# Single-residue replacements in a nanobody against a RelE/ParE family toxin

The target was a bacterial type II toxin-antitoxin system RelE/ParE family toxin.

Target sequence: MKLEISDIAKENLKKFNKKDYTKIKEKLIYLCDNYEIIKDSKNITSLVNFSNFYRYRISSDIRAVFQIKDDKITILILKIGHRKDIYK

Starting nanobody (VHH), numbered sequentially along the chain: QLQLVESGGGLVQAGGSLRLSCTASGSYNAAGWFRQGPGKEREFVAYIFLISGDTYYADSVKGRFTISRDNAKNTLYLQMNSLKSEDTAVYYCAADTSDEPFSLDVWGKGTRVTVSS

A model of the two together, with the target as the first chain:
């Protein structure tokens, strides 16, 4: 799968320290490289009310929301955050 | 416990505009609009985070619909412009009251929008 990062998610990434930023990038690449293998795993939850939207657990405290675009080959990262900060 | 009440639905001609309202009885973290057309599954329309103001739109409505909020009235809005027949649906307001993004644990009963050609 191809990885795209939305402008909102790019701004989210600026708020993470270097260690967490590196972990997030590694996990997003892993998601795209292995999507067909992991799509049914406990770390990916379908957001059934948001057509083709998913929540990805990067760590116990970090989440990403992504969309599979209409081309079915692109993962667009919509938002990234700590659970406590995602509404700020 | 939280209640959401939609209003503002009705009949409108294609190319026209309509503004939906969703009044909440309490606090929430984020909310959005969803719709279900005749014979279709419910689909995402627009979503807003309360504090950051970050917004998301379905591709089919980008540039035509605008989600906004009036904090003083505890009311969420959907401004719908350039309406098309495919926008005909029951529109639902839904909210996140938990700390999980996009959880949508509270839903309104919906308001009907019909776009005539």
């Amino acid at each position: 799968m191809k990885l795209e990062i939305s402008d909102i998610a790019k701004e989210n990434l600026k708020k993470f320290n270097k260690k967490d930023y590196t972990k997030i990038k590694e996990k997003l690449i892993y998601l795209c490289d292995n999507y067909e293998i992991i799509k049914d795993s406990k770390n990916i939850t379908s957001l059934v009310n948001f057509s083709n939207f998913y929540r990805y657990r990067i760590s116990s405290d970090i989440r990403a929301v992504f969309q599979i675009k209409d081309d079915k080959i692109t993962i667009l990262i919509l938002k990234i955050g700590h659970r406590k900060d995602i509404y700020k | 416990q939280l209640q959401l009440v939609e209003s503002g639905g009705g009949l409108v001609q294609a190319g026209g505009s309509l503004r939906l309202s969703c009044t909440a009885s309490g606090s929430y973290n984020a909310a959005g609009w969803f719709r279900q057309g005749p014979g279709k599954e419910r689909e995402f329309v627009a979503y807003i985070f309360l504090i950051s103001g970050d917004t998301y739109y379905a591709d089919s409505v980008k540039g035509r619909f605008t989600i906004s909020r009036d904090n003083a009235k505890n009311t969420l809005y959907l401004q719908m412009n350039s309406l098309k027949s495919e926008d005909t649906a029951v529109y639902y307001c839904a909210a996140d009251t938990s700390d999980e993004p996009f959880s949508l644990d509270v839903w309104g009963k919906g308001t009907r929008v019909t776009v005539s050609s």

All structures and binding outcomes described here were predicted by a model, not measured.

(1) The first design carried Y47M, at the start of the binder's CDR2, where Tyr47 lay against Phe50 in a target loop. It was predicted to bind worse than the starting nanobody, which remained the reference. The variant could not be placed reliably on the target, so its contacts were unknown. A flexible methionine may have been a poor substitute for contact between two aromatic rings.

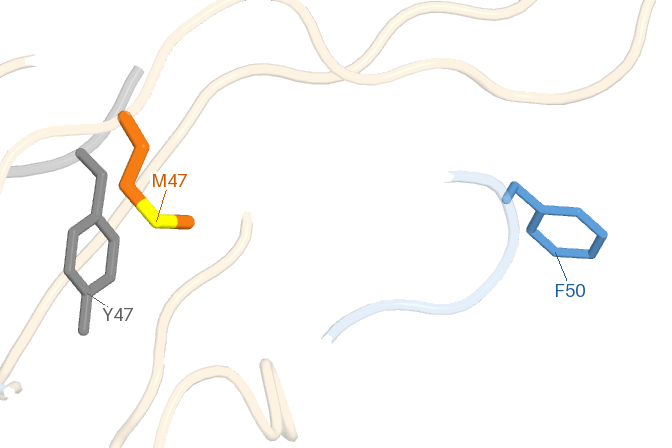
Y47M beside target Phe50, with the old side chain in gray, the new one in orange and the target in blue. The close-ups each come from a single predicted structure, whose polar contacts are dashed; only those that persist from model to model count as bonds in the text.

(2) The replacement I51L altered a CDR2 isoleucine that only grazed target Tyr87 and Lys88. Computed binding was essentially unchanged, and Ile51 was retained. Leu51 made fuller contact with Lys88, but this exchange between similar hydrophobic side chains apparently added little.

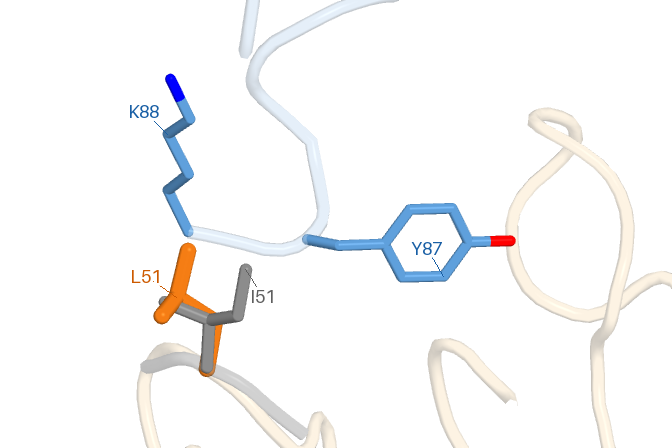
I51L with target Tyr87 and Lys88.

(3) In CDR3, L104V shortened a side chain that rested on target loop residues Asn49 and Phe50. Computed binding went up, and this design became the reference. Val104 touched only Phe50, while binder Phe102 gained a contact with target Phe53. The smaller residue may have let Phe102 settle further into this aromatic patch.

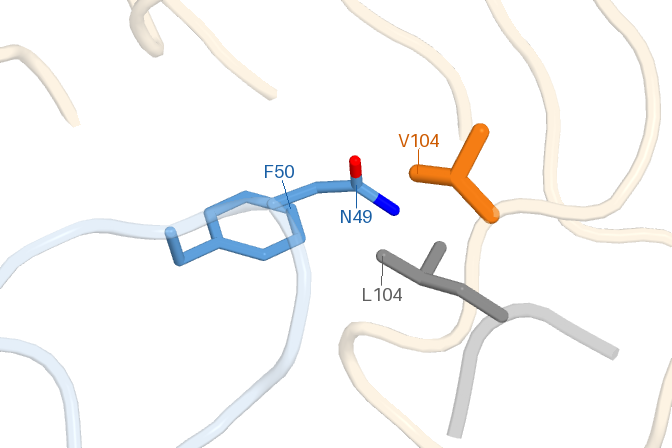
L104V with target Asn49 and Phe50.

(4) S98T added a methyl group to CDR3 residue Ser98, which had no stable contact with the target. The design was predicted to bind about as well as the reference and was not carried forward. Thr98 likewise formed no lasting contact, which probably explained the lack of effect.

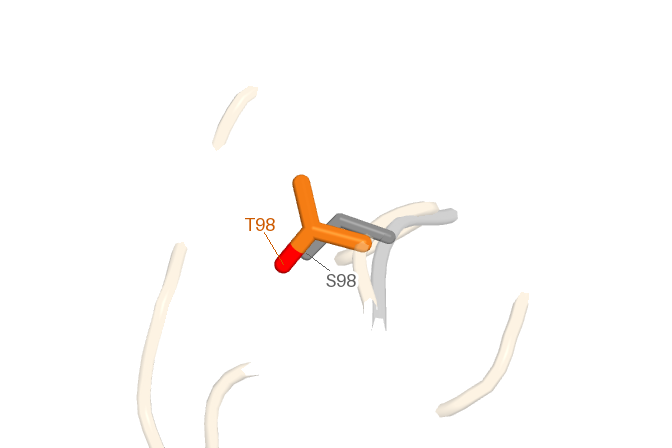
S98T, with no target residue near enough to be drawn.

(5) I51G removed the side chain of binder Ile51, which made no persistent target contact in this reference. Computed binding held steady, and the reference stood. Gly51 only brushed target Tyr87 and Lys88. Together with I51L, this suggested that the side chain at position 51 contributed little.

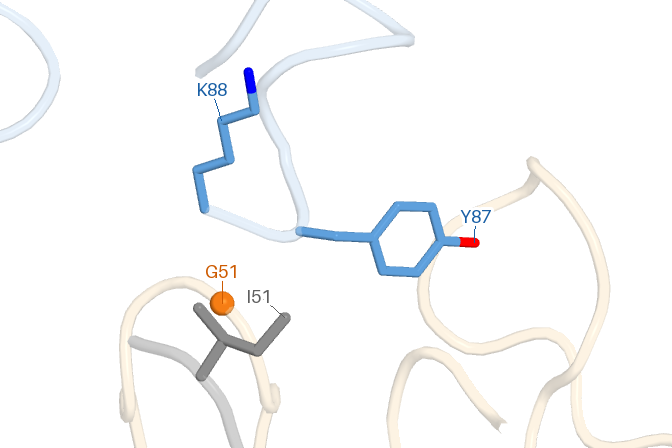
I51G with target Tyr87 and Lys88.

(6) D54Q replaced a CDR2 aspartate that touched Ile8 in a target helix and formed a salt bridge with Lys79 in a target strand. Computed binding went down, so Asp54 stayed. Gln54 preserved the Ile8 contact but not the salt bridge, suggesting that a neutral amide could not stand in for the negative charge.

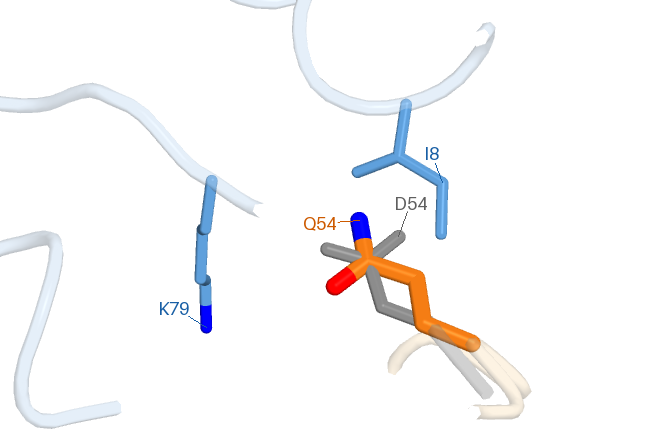
D54Q with target Ile8 and Lys79.

(7) Y56A cut back a CDR2 tyrosine that lay across target Ile8, Leu78 and Lys79. The design was predicted to bind far worse and was discarded. No dependable binding position emerged for the variant. A methyl group presumably could not cover the largely nonpolar surface that the ring had spanned.

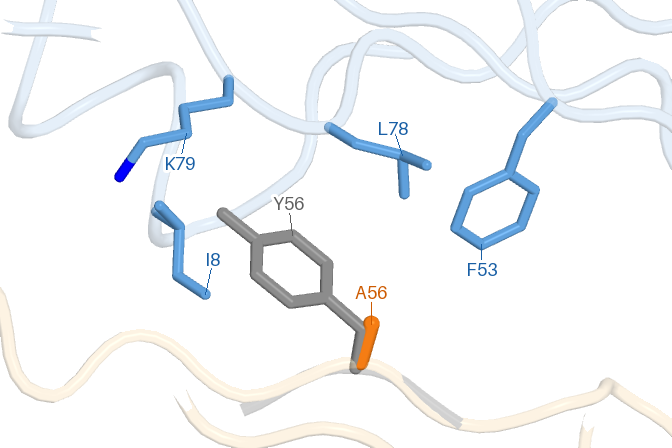
Y56A laid onto the reference pose, with target Ile8, Phe53, Leu78 and Lys79.

(8) F49D put a carboxylate in place of CDR2 residue Phe49, which contacted target Lys88 in this reference. Computed binding fell, and Phe49 was kept. Asp49 formed a salt bridge with target Lys79, while binder Asp54 lost its own. Binder Arg42 gained a hydrogen bond to target Asn49, and binder Val104 also touched that residue. The design appeared to have traded one salt bridge for another at the cost of an aromatic contact.

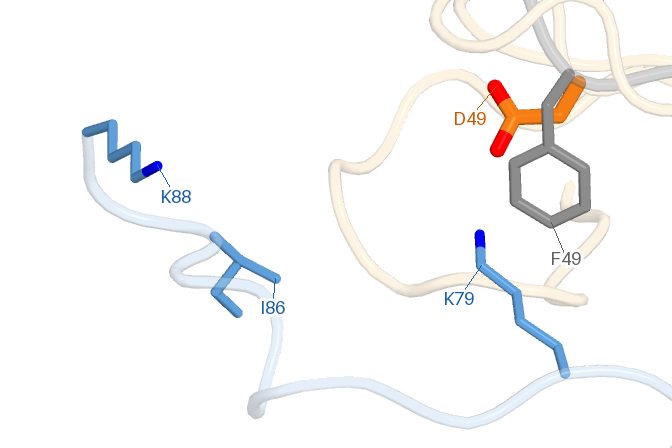
F49D with target Lys79, Ile86 and Lys88.

(9) D54L made binder position 54 hydrophobic, where aspartate had touched target Ile8 and paired with Lys79. This design was predicted to bind worse than the reference and was set aside. Leu54 lay against both target residues but could form no salt bridge, and binder Tyr56 lost its contact with Ile8. Nonpolar contact with the lysine seemed not to make up for the charge pair.

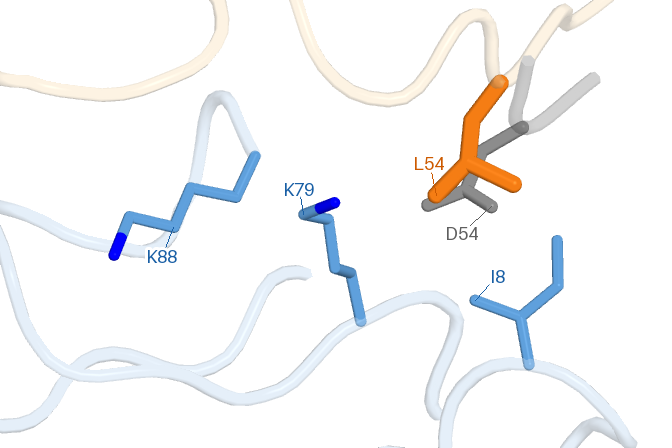
D54L with target Ile8, Lys79 and Lys88.

(10) In CDR3, D99Y replaced an aspartate that made only marginal contact with Tyr87, in the target's C-terminal loop. There was no appreciable change in computed binding, and the reference was retained. Tyr99 leaned against Tyr87, and binder Arg42 gained a hydrogen bond to target Asn49. The contacts did not explain why these gains brought no benefit.

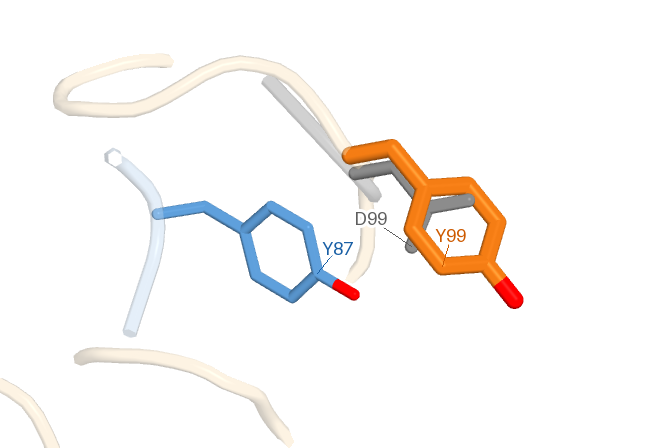
D99Y with target Tyr87.

(11) P101A exchanged a CDR3 proline that sat against target Ile86 and Tyr87. Predicted to bind better, the design became the reference, now carrying L104V and P101A. Ala101 touched the same target residues, so the contacts did not account for the gain. Release from proline's backbone constraint may have allowed a more favorable loop shape.

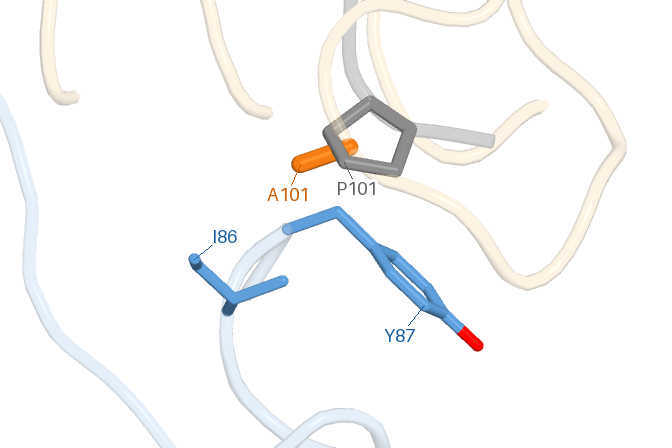
P101A with target Ile86 and Tyr87.

(12) N29K introduced a positive charge into CDR1, where Asn29 rested on target Tyr87. Computed binding stayed level, and the replacement was not adopted. Lys29 only skimmed Tyr87, which suggested that close contact from this position was dispensable.

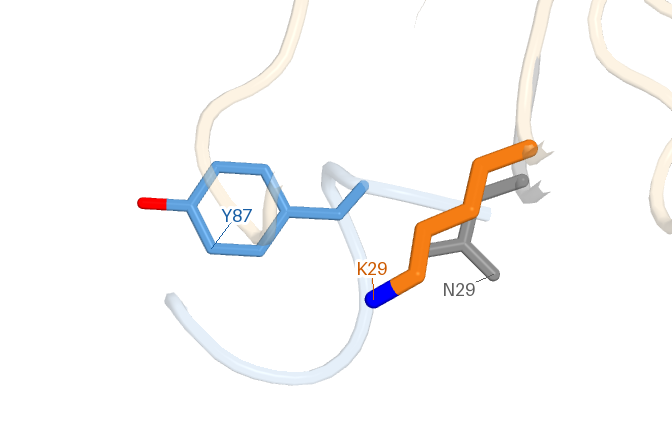
N29K with target Tyr87.

(13) Y56L put an aliphatic side chain in place of binder Tyr56, which contacted target Ile8 and Leu78 and hydrogen-bonded to the Leu78 backbone. Computed binding went down, leaving the reference in place. Leu56 touched target Phe53 and Leu78 but lacked the Ile8 contact and the hydrogen bond. Binder Asn29 also parted from target Tyr87, and binder Phe102 from target Phe53. Leucine probably supplied some of the ring's hydrophobic surface without its reach or hydroxyl group.

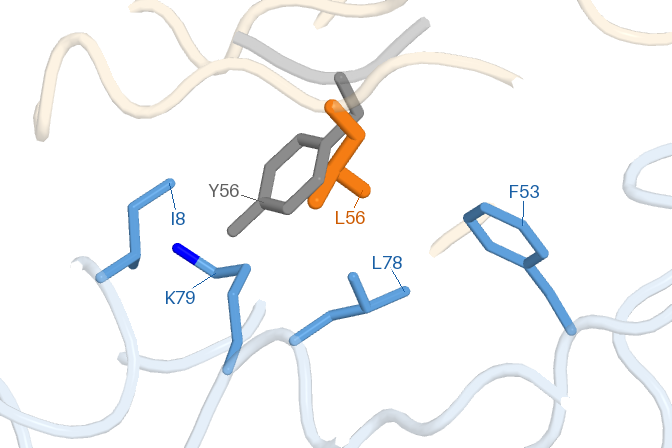
Y56L with target Ile8, Phe53, Leu78 and Lys79.

(14) T55S removed a methyl group from CDR2 residue Thr55, which lay at the edge of contact with target Ile8. The design was predicted to bind much like the reference and was not kept. Ser55 was similarly peripheral, the likely reason for its neutrality. Binder Val104 lost its contact with target Phe50 at no evident cost.

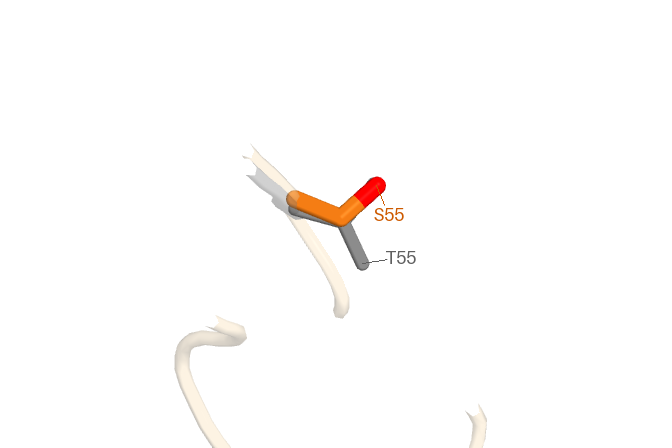
T55S, with no target residue near enough to be drawn.

(15) N29Y placed an aromatic ring at binder position 29, where asparagine touched target Tyr87. Computed binding declined, and Asn29 remained. Tyr29 made only glancing contact with Tyr87. Because Lys29 had loosened the same contact without penalty, that loss alone did not explain the result; the rigid, bulky ring may have been harder to accommodate.

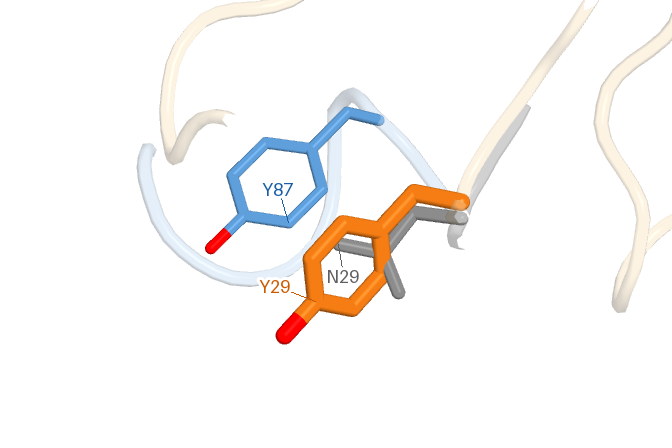
N29Y with target Tyr87.

(16) D54V substituted a β-branched residue for binder Asp54, the neighbor of target Ile8 and salt-bridge partner of Lys79. Computed binding dropped sharply, and the design was rejected. Val54 kept only the Ile8 contact. Binder Asn29, Phe49 and Ile51 lost contacts with target Tyr87, Lys79 and Lys88, respectively, although binder Val104 gained one with target Asn49. As with glutamine and leucine, the missing charge was a likely cause, and branching near the backbone may have further disturbed CDR2.

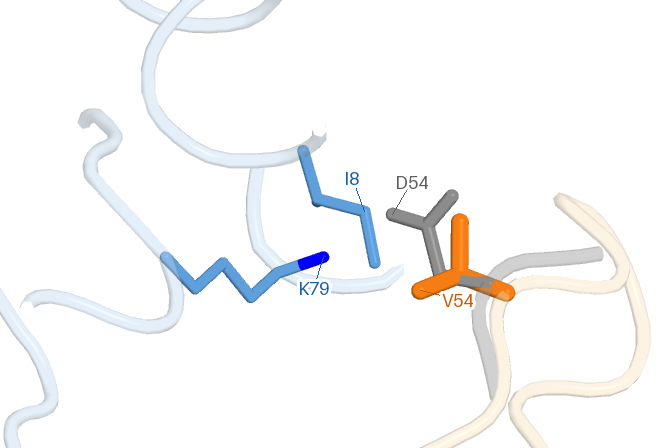
D54V with target Ile8 and Lys79.

(17) F49D was made again, now in the reference containing Ala101, where binder Phe49 lay against target Lys79 and Tyr87. The design was predicted to bind far worse and was dropped. The nanobody shifted on the target, and Asp49 scarcely reached Lys79 and Lys88. Binder Asp54 lost its salt bridge, and binder Ser52 and Tyr56 lost their hydrogen bonds to the target backbone at Lys88 and Leu78. Both F49D designs suggested that the ring supported the surrounding CDR2 contacts, or that a second carboxylate interfered with Asp54.

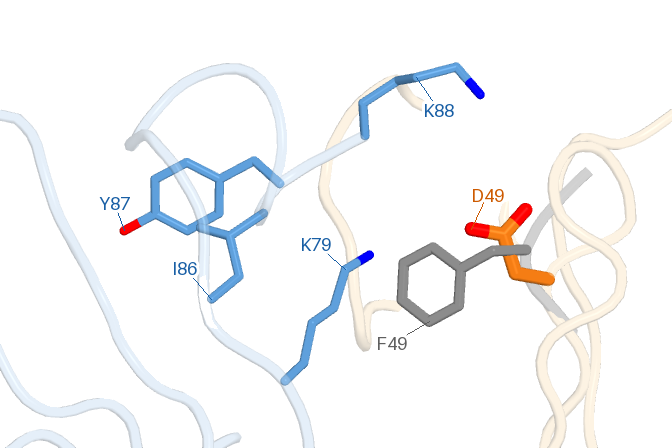
F49D with target Lys79, Ile86, Tyr87 and Lys88.

(18) D99L replaced binder Asp99, which in this reference sat against target Tyr87. Computed binding went up markedly, and the design became the reference. Leu99 maintained the Tyr87 contact, and binder Phe49 gained one with target Lys88. A nonpolar side chain probably suited the aromatic ring better than a carboxylate did. Tyrosine had also removed the charge, without benefit, so leucine's size and shape may have mattered, although D99Y was tested before P101A was present.

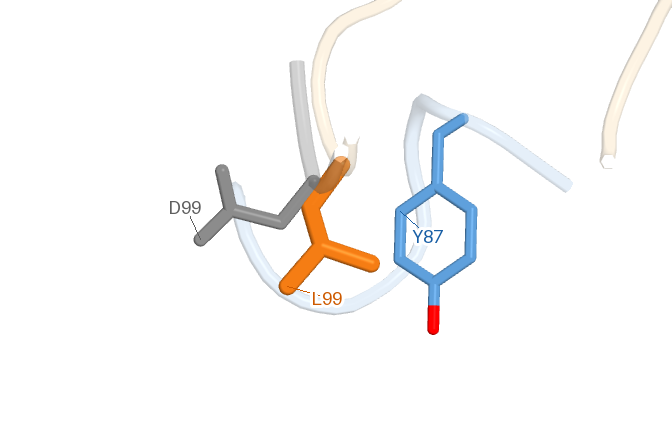
D99L with target Tyr87.

(19) Y56M introduced a flexible side chain in place of binder Tyr56, which still touched target Ile8 and Leu78 and hydrogen-bonded to the Leu78 backbone. The design was predicted to bind far worse, and the reference stood. Met56 made only faint contact with target Leu78 and Lys79. Binder Ala101 gained a contact with target Tyr87, but binder Asn29, Arg42 and Phe102 lost their interactions with target Tyr87, Asn49 and Phe53, respectively. Like the alanine and leucine designs, this pointed to tyrosine as an anchor that hydrophobicity alone could not replace.

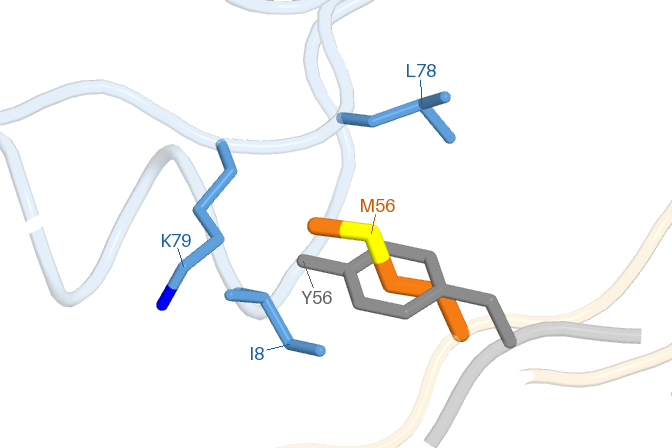
Y56M with target Ile8, Leu78 and Lys79.

The best design overall was design 18, which combined D99L, P101A and L104V, all in CDR3. It was predicted to bind far better than the starting nanobody, and its interface was modelled with confidence.

Final sequence: QLQLVESGGGLVQAGGSLRLSCTASGSYNAAGWFRQGPGKEREFVAYIFLISGDTYYADSVKGRFTISRDNAKNTLYLQMNSLKSEDTAVYYCAADTSLEAFSVDVWGKGTRVTVSS

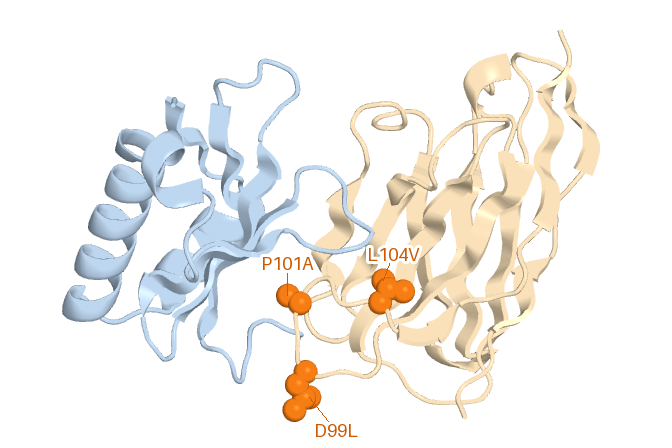
The final complex, with the target in pale blue, the binder in pale orange and the side chains changed by D99L, P101A and L104V as orange spheres.

Against this target, the predictions favored keeping four CDR2 side chains of the binder. These were Tyr47 against target Phe50; Phe49 against target Lys79, Tyr87 and Lys88; a negatively charged Asp54 paired with target Lys79; and Tyr56, covering target Ile8 and Leu78 and hydrogen-bonding to the backbone. The final model also placed binder Phe34, Phe44 and Phe102 on the hydrophobic patch around target Phe50, paired binder Glu100 with target Arg55, and hydrogen-bonded binder Ser52 to target Lys88, although none of these binder positions was varied.

In CDR3, the predictions favored small to medium aliphatic residues: leucine at 99 beside target Tyr87, alanine at 101 beside target Ile86, and valine at 104 beside target Phe50. Binder positions 51, 55 and 98 tolerated the replacements tried. The changes to avoid in the binder, as judged by computed binding, were loss of the aromatic ring at 47 or 56, aspartate at 49, an uncharged residue at 54 (especially valine) and tyrosine at 29.